# Designing a minibinder against a DUF2185 domain

The target is a DUF2185 domain-containing protein from Nitrospirota. Its binding site combines strands carrying nonpolar side chains with helices and loops that bear several charges.

Target sequence: MHTWQFKEDRNLAVFCLRSIVKAGAVSLYGSHDSEDGMWQFLDGTEPTEPNAMIISLGEVVDLDPTVVELAGLPPGWYTMRSSRNDEWVFRKTERAGA

Starting binder, 89 residues: SEEEVKKAAERLADHPILKDVEEIKKLIEIVKEIVASGSEEALELFEKVAEEIEKIIEEKFPGKKGVKYLLIGFKNVVEDYIEERIRSN

In silico complex, binder last:
């Protein structure tokens, strides 16, 4: 039996991109919002409305198992990498008022 | 495919932020019916329902960008399927 690493359910709806879901682009950016708990997985470009796509958290991991490492990304943080073969770098999302 | 639409619809309706908003659940069921019907007017009908969902989200979750992004992503999944079906006819 596999061990699901995320706190959220595999079926959680997450924000992604058409390029990742349909065209084989690599997830190079991930974020976990502190206010609403939202997960986003992007290809290093800025999202546009035509490129927006909904998918499940489990399906993102199925497309790219290295995304499972983001299970440790705290709310209010984001992460990036330069390519599929590079390590994820975690950074705290800056908030106003600091 | 129609199955991808059903999955997206159920995931949106069951999202922890949205699952207690009964009107959104009802509207998402209508989306699934529109898609299943095969109607030639499906895109037009869907756009009207999506507008209603957006209004409710803006009313109940003002300023919640993540929720809006989920809706936009959902709209693209549904519209892709409807347009693909139209093109195949």
């Amino acid at each position: 039996m596999h061990t699901w690493q995320f706190k959220e359910d595999r079926n959680l709806a997450v924000f992604c991109l058409r390029s990742i879901v349909k065209a084989g682009a690599v997830s190079l950016y991930g974020s976990h919002d502190s206010e609403d708990g939202m997960w986003q997985f992007l290809d290093g470009t800025e999202p546009t409305e035509p490129n927006a796509m909904i998918i499940s958290l489990g399906e993102v991991v199925d497309l790219d198992p290295t995304v499972v490492e983001l299970a440790g990304l705290p709310p209010g943080w984001y992460t990036m990498r330069s390519s599929r073969n590079d390590e994820w770098v975690f950074r705290k999302t800056e908030r106003a008022g600091a | 495919s129609e199955e991808e639409v059903k999955k997206a619809a159920e995931r949106l309706a069951d999202h922890p932020i949205l699952k207690d908003v009964e009107e959104i659940k009802k509207l998402i069921e209508i989306v699934k019916e529109i898609v299943a019907s095969g109607s030639e007017e499906a895109l037009e009908l869907f756009e009207k329902v999506a507008e209603e969902i957006e209004k409710i989200i803006e009313e109940k979750f003002p300023g919640k960008k993540g929720v809006k992004y989920l809706l936009i992503g959902f709209k693209n999944v549904v519209e892709d399927y409807i347009e693909e079906r139209i093109r195949s006819n």

All structures and binding changes here come from computation, not from laboratory measurement. Each round makes substitutions in the binder and compares the result with the current lead, the best design so far.

## Round 1: G38->S, G66->K, G73->A

Binder G38 has no steady target contact, G66 grazes target D36 and M38, and G73 grazes target A52, M53 and I54. Do these substitutions carry a predicted binding penalty?

None, and no bonus either, so the starting design stays. K66 forms a salt bridge with target D33, A73 packs against target F15, A52, M53 and I54, and S38 remains uninvolved. Binder L12 and V77 lose packing, which may offset the gains.

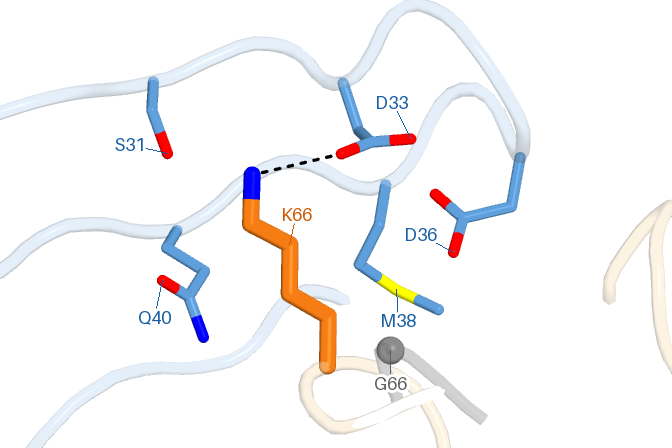
G66->K near target D33, D36 and M38, with the old side chain gray, the new one orange and target residues blue. Dashes in these pictures mark polar contacts in a single prediction; some don't hold up in repeat predictions, and the text doesn't count them.

## Round 2: I30->L, Y69->W

Binder I30 makes no steady target contact, while Y69 rests on target F15. Would this pair strengthen the modelled grip?

Yes, predicted binding improves, and both substitutions enter the current lead. W69 keeps target F15 and adds P47, T48, E49 and A52. Its larger ring probably covers more surface, although L30, still without contact, is not tested separately.

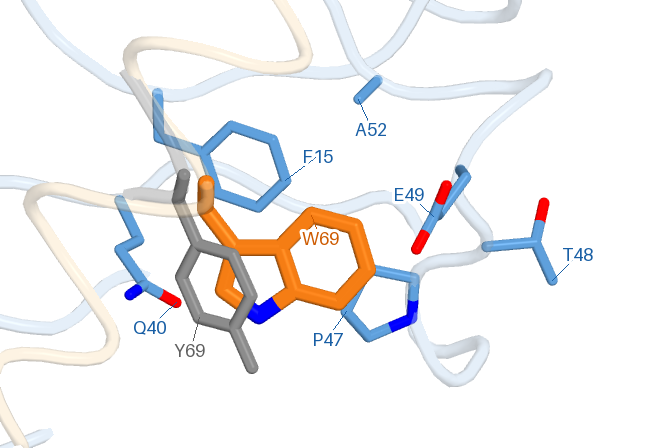
Y69->W beside target F15, P47, T48, E49 and A52.

## Round 3: G66->D, L70->P

Binder G66 brushes target D36, M38 and Q40, and L70 packs against target A13, V14, F15, M38 and I54. Is the variant predicted to bind more strongly or more weakly?

Far more weakly. D66 has no steady contact, P70 only skims target M38 and I54, and the binder shifts. Proline probably disturbs helix 4, and aspartate may be repelled by the acidic target residues nearby.

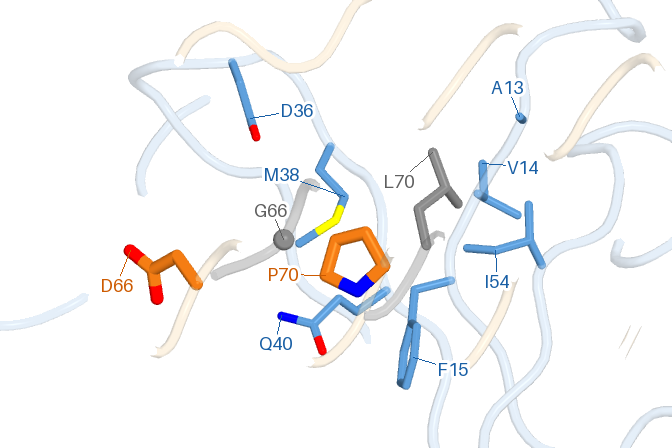
L70->P and G66->D near target A13, D36, M38 and I54.

## Round 4: L70->Y

Here only binder L70 changes, on that same nonpolar target patch. Which ranks higher in predicted binding, variant or current lead?

The current lead, by a wide margin. Y70 hydrogen-bonds to the backbone of target A13 but loses F15. Binder R11 loses its salt bridge with target E59, and binder L12 leaves target I54. The ring seems to fit poorly enough to unsettle helix 1.

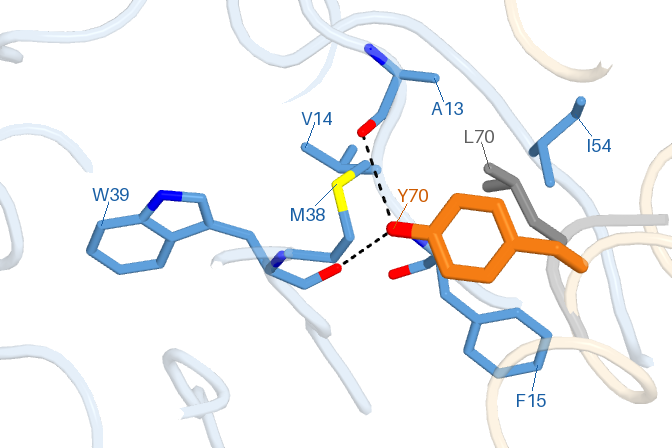
L70->Y among target A13, V14, F15, M38 and I54.

## Round 5: K64->A, G66->K, D80->T

Binder K64 and D80 form salt bridges with target E35 and R18 respectively, while G66 makes only glancing contact. Is there a computed cost to binding?

Yes, a large one. K66 pairs with target D33, but A64 merely grazes target D36, and T80 offers target R18 only a hydrogen bond. Losing two charge pairs plausibly outweighs gaining one.

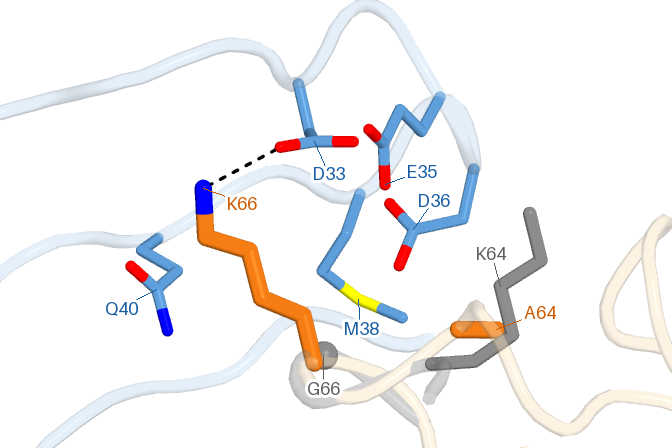
G66->K and K64->A near target D33, E35 and D36.

## Round 6: G66->R

Binder G66 lies lightly against target D36, M38 and Q40. Would arginine tighten the predicted hold?

No, it stays roughly where it was, and glycine is kept. R66 forms salt bridges with target D33 and D36, while binder L70 loses target A13. Exposed charge pairs may earn little because water already solvates both partners.

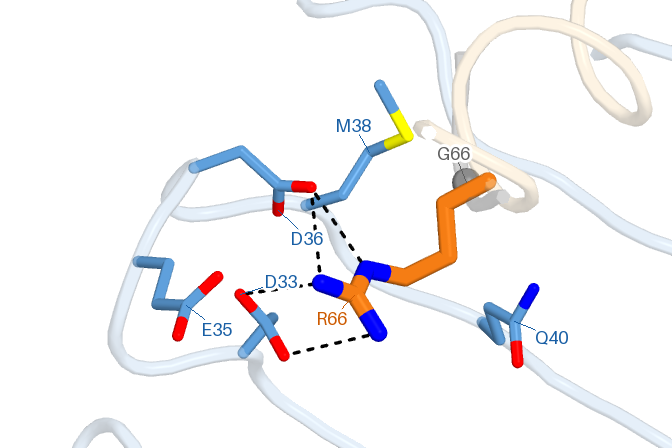
G66->R beside target D33, D36 and M38.

## Round 7: I17->L

Binder I17, in a loop, packs against target D36. Does leucine make a stronger or weaker binder in the model?

Neither, so the current lead stands. L17 touches the same target residue, which suggests that side-chain branching matters little here.

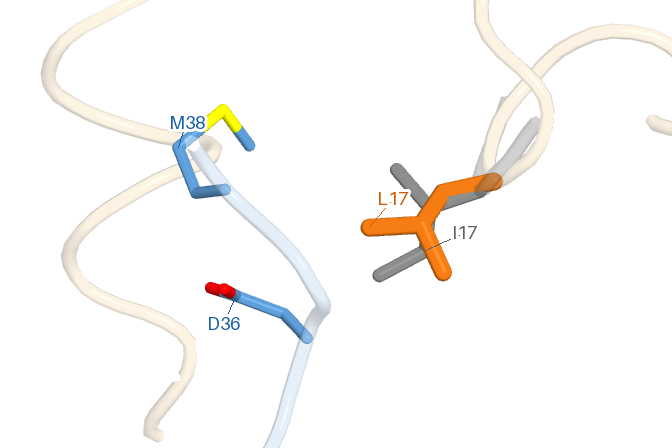
I17->L near target D36 and M38.

## Round 8: K64->Y, L70->M, G73->Y

Binder K64 pairs with target E35, L70 covers the nonpolar patch, and G73 skims target A52, M53 and I54. How does the variant rank in predicted binding?

Far below the current lead. Y64 packs on target E35 and D36 without a salt bridge, M70 retains only target M38 and I54, and Y73 meets target M53 and I54. Helix 1 loses contacts, perhaps because tyrosine at 73 props the binder away.

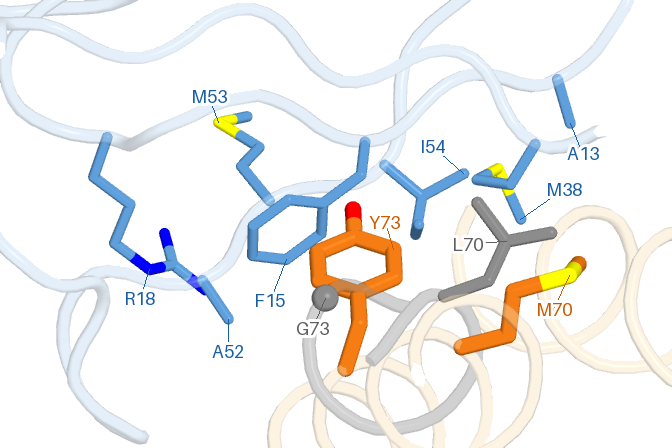
L70->M and G73->Y near target F15, M38, M53 and I54.

## Round 9: L70->F, I72->A, F74->S

Besides binder L70 on its patch, this round changes I72, which packs on target E49 and A52, and F74, which packs on target I54. Does modelled binding suffer?

Yes, severely. F70 loses target V14 and F15, while A72 and S74 scarcely reach their former partners. Reduced nonpolar packing is the likely cause, though the three effects cannot be separated.

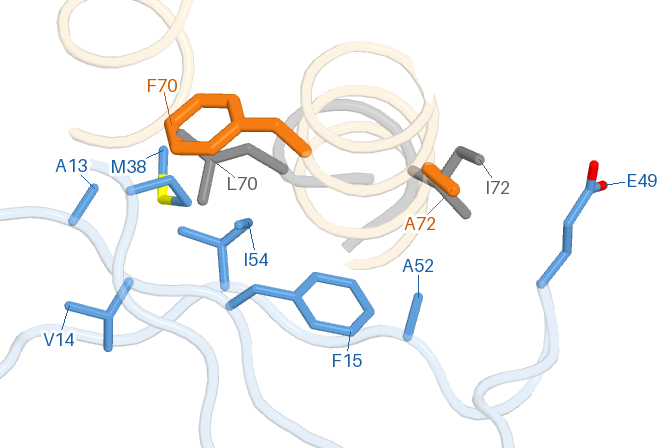
L70->F and I72->A near target A13, M38, E49, A52 and I54.

## Round 10: V77->L

Binder V77 rests on target I54. Would leucine improve the computed grip?

Yes, predicted binding strengthens, and L77 joins the current lead. It packs against both target M53 and I54. The longer side chain probably fills this nonpolar surface better, and leucine also suits a helix better than valine does.

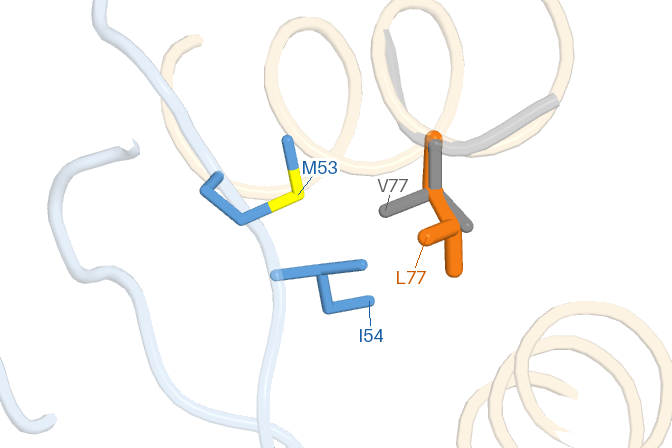
V77->L beside target M53 and I54.

## Round 11: L70->F, L77->K

Binder L70 now contacts target A13, V14, M38 and I54, and L77 contacts target M53 and I54. Is this variant expected to be a stronger or weaker binder?

Weaker. Both new residues keep those partners, and K77 adds a hydrogen bond to the backbone of target I54. However, the binder shifts, and its E4 leaves target K22 to approach the like-charged target E59. Extra bulk at 70 or charge at 77 could be responsible.

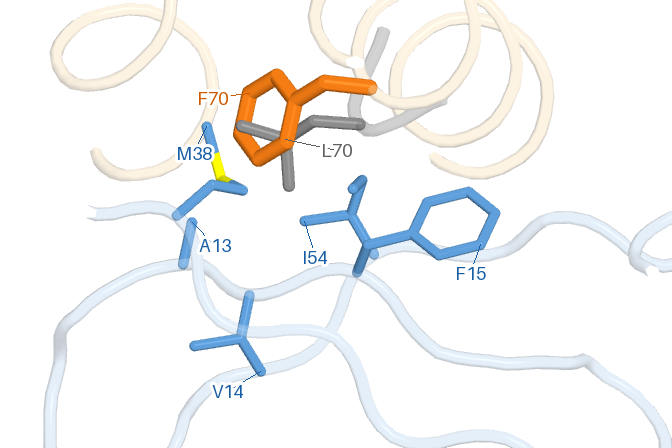
L70->F among target A13, V14, M38 and I54.

## Round 12: K68->T

Binder K68 sits in helix 4 without a steady target contact. Which is predicted to bind better, the threonine variant or the current lead?

They look equivalent, and lysine stays. T68 makes no steady contact either, so this position probably contributes little.

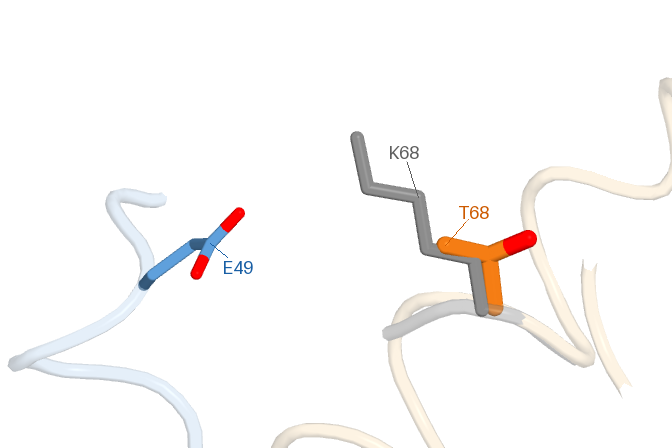
K68->T with target E49.

## Round 13: F74->L

Binder F74 packs against target I54. Does leucine bring a predicted binding penalty?

No, nor any benefit, so phenylalanine remains. L74 still reaches target I54, suggesting that this contact does not need an aromatic ring.

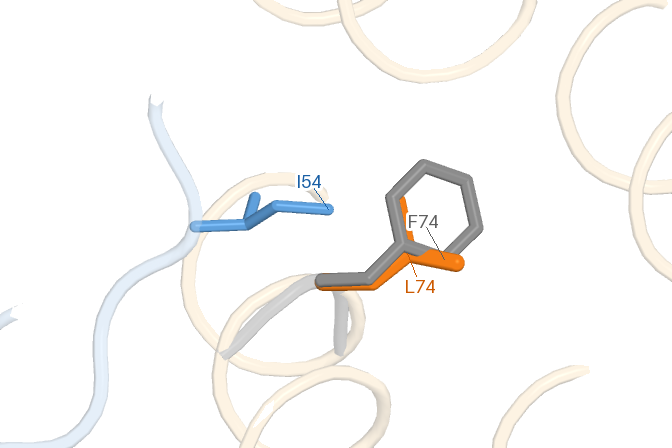
F74->L beside target I54.

## Round 14: E4->P, I17->L, G66->R

Binder E4 forms a salt bridge with target K22, I17 rests on target D36, and G66 brushes target D36, M38 and Q40. Would these substitutions strengthen the modelled hold?

Yes, predicted binding improves, and all three enter the current lead. P4 has no steady contact, but binder D80 now pairs with target K22 as well as R18. L17 packs on target M38, and R66 packs on target D33, D36, M38 and Q40, with a salt bridge to D33.

L17 and R66 each made little difference alone on an earlier lead. The gain could therefore come from P4 or from the combination.

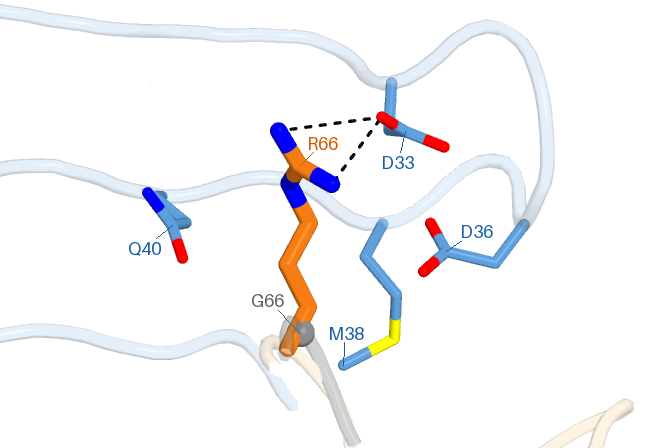
G66->R among target D33, D36, M38 and Q40.

## Round 15: L70->M, K75->S, D80->Y

Binder L70 sits on the nonpolar patch, K75 grazes target E49, and D80 pairs with target R18 and K22. Is predicted binding stronger or weaker with these substitutions?

Much weaker. M70 loses target V14, S75 has no steady contact, and Y80 only packs on target K22. The two lost salt bridges and a poorer fit at 70 may both contribute.

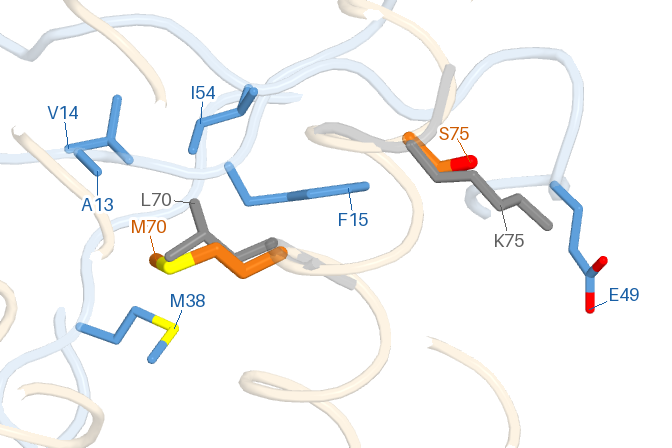
L70->M and K75->S near target V14, M38, E49 and I54.

## Round 16: L12->Q, L70->M, N76->A

Binder L12 and L70 both pack on target I54, while N76 hydrogen-bonds to the backbone of target E49 and A52. Which does the model favor for binding, variant or current lead?

The current lead, by far. Q12 only grazes target A13 and I54, and M70 again loses target V14. A76 gives up both hydrogen bonds, though its backbone gains one to target R18. Packing and polar anchoring probably suffer together.

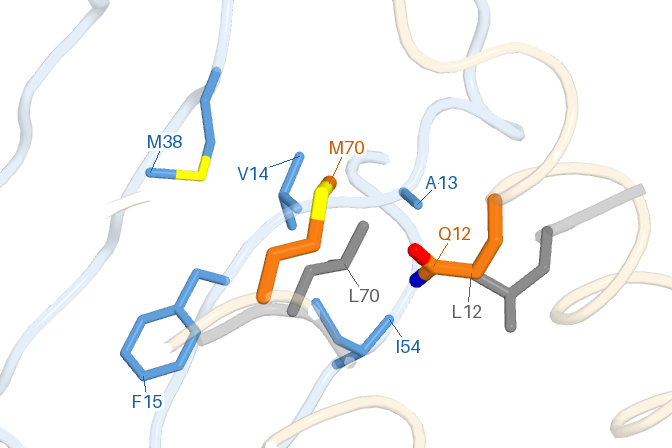
L70->M and L12->Q near target A13, V14, M38 and I54.

## Round 17: L17->G, K64->S, G73->A

Binder L17 packs on target M38, K64 now lacks a steady contact, and G73 skims target A52, M53 and I54. Is there any expected loss of binding?

None, and no gain, so the current lead is unchanged. G17 and S64 just brush target D36, while A73 packs on target F15, A52, M53 and I54. Binder H15 and L18 pick up target M38, possibly compensating for L17.

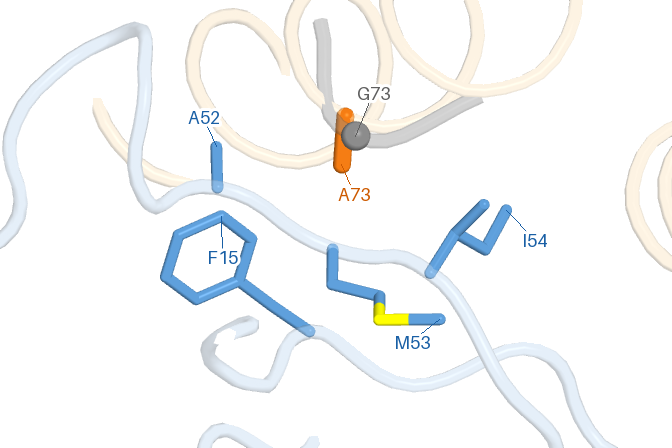
G73->A beside target F15, A52, M53 and I54.

## Round 18: G73->I, N76->F

Binder G73 lies close to target A52, M53 and I54, and N76 hydrogen-bonds to the backbone of target E49 and A52. Would this pair firm up the predicted grip?

No, predicted binding falls sharply. The model cannot place the variant confidently, so its contacts are unknown. Isoleucine may crowd the target strand, and phenylalanine cannot make asparagine's side-chain hydrogen bonds.

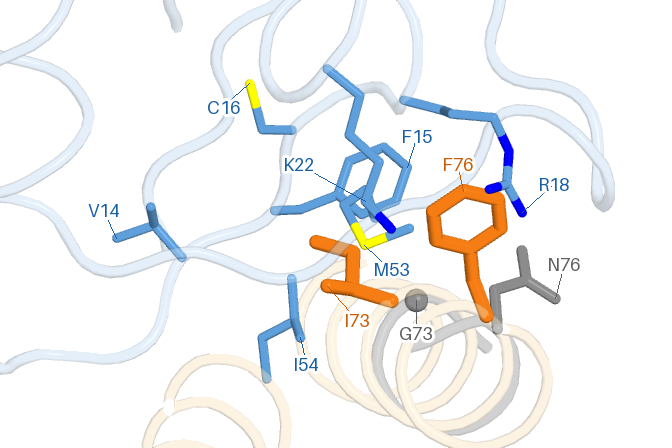
N76->F and G73->I, with the variant laid onto the earlier design's pose, near target F15, R18, M53 and I54.

## The final design

The overall best comes from round 14 and carries E4->P, I17->L, I30->L, G66->R, Y69->W and V77->L. It is predicted to bind far better than the starting design, with a confidently modelled interface.

Final sequence: SEEPVKKAAERLADHPLLKDVEEIKKLIELVKEIVASGSEEALELFEKVAEEIEKIIEEKFPGKKRVKWLLIGFKNLVEDYIEERIRSN

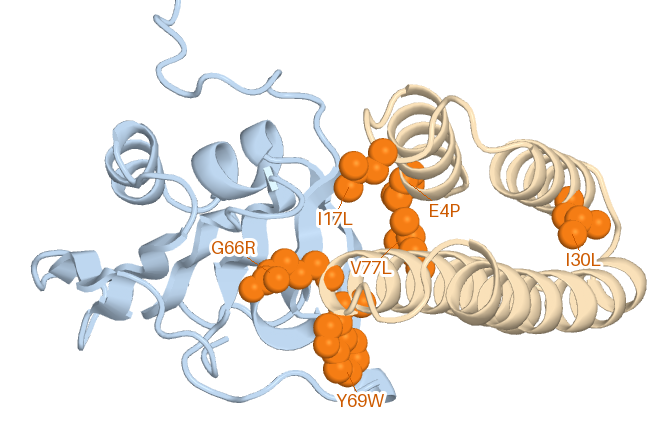
The final complex, with the target pale blue, the binder pale orange and side chains that differ from the start as orange spheres.

## What this target wants

The predictions favor a binder whose helix 4 lays nonpolar side chains across the target's strands. Leucine at 70, against target A13, V14, M38 and I54, looks especially important: every variant replacing it fares worse, although only tyrosine is tested alone. Leucine at 77 is favored over valine against target M53 and I54, and the best design spreads W69 from target F15 to the P47–A52 stretch. Binder L12, I72 and F74 complete the packing, with leucine also acceptable at 74.

Around this core, the models favor keeping binder N76 for backbone hydrogen bonds, D80 opposite target R18 and K22, and R11 opposite target E59, though none is changed alone. A positive side chain at 66 complements target D33 but brings no predicted gain by itself. Binder positions 17 and 68 appear tolerant.

The predictions argue against aromatic rings, methionine or proline at 70. Evidence from combined substitutions also discourages anything larger than alanine at 73, an acid at 66, and polar replacements at 12, 74 or 77.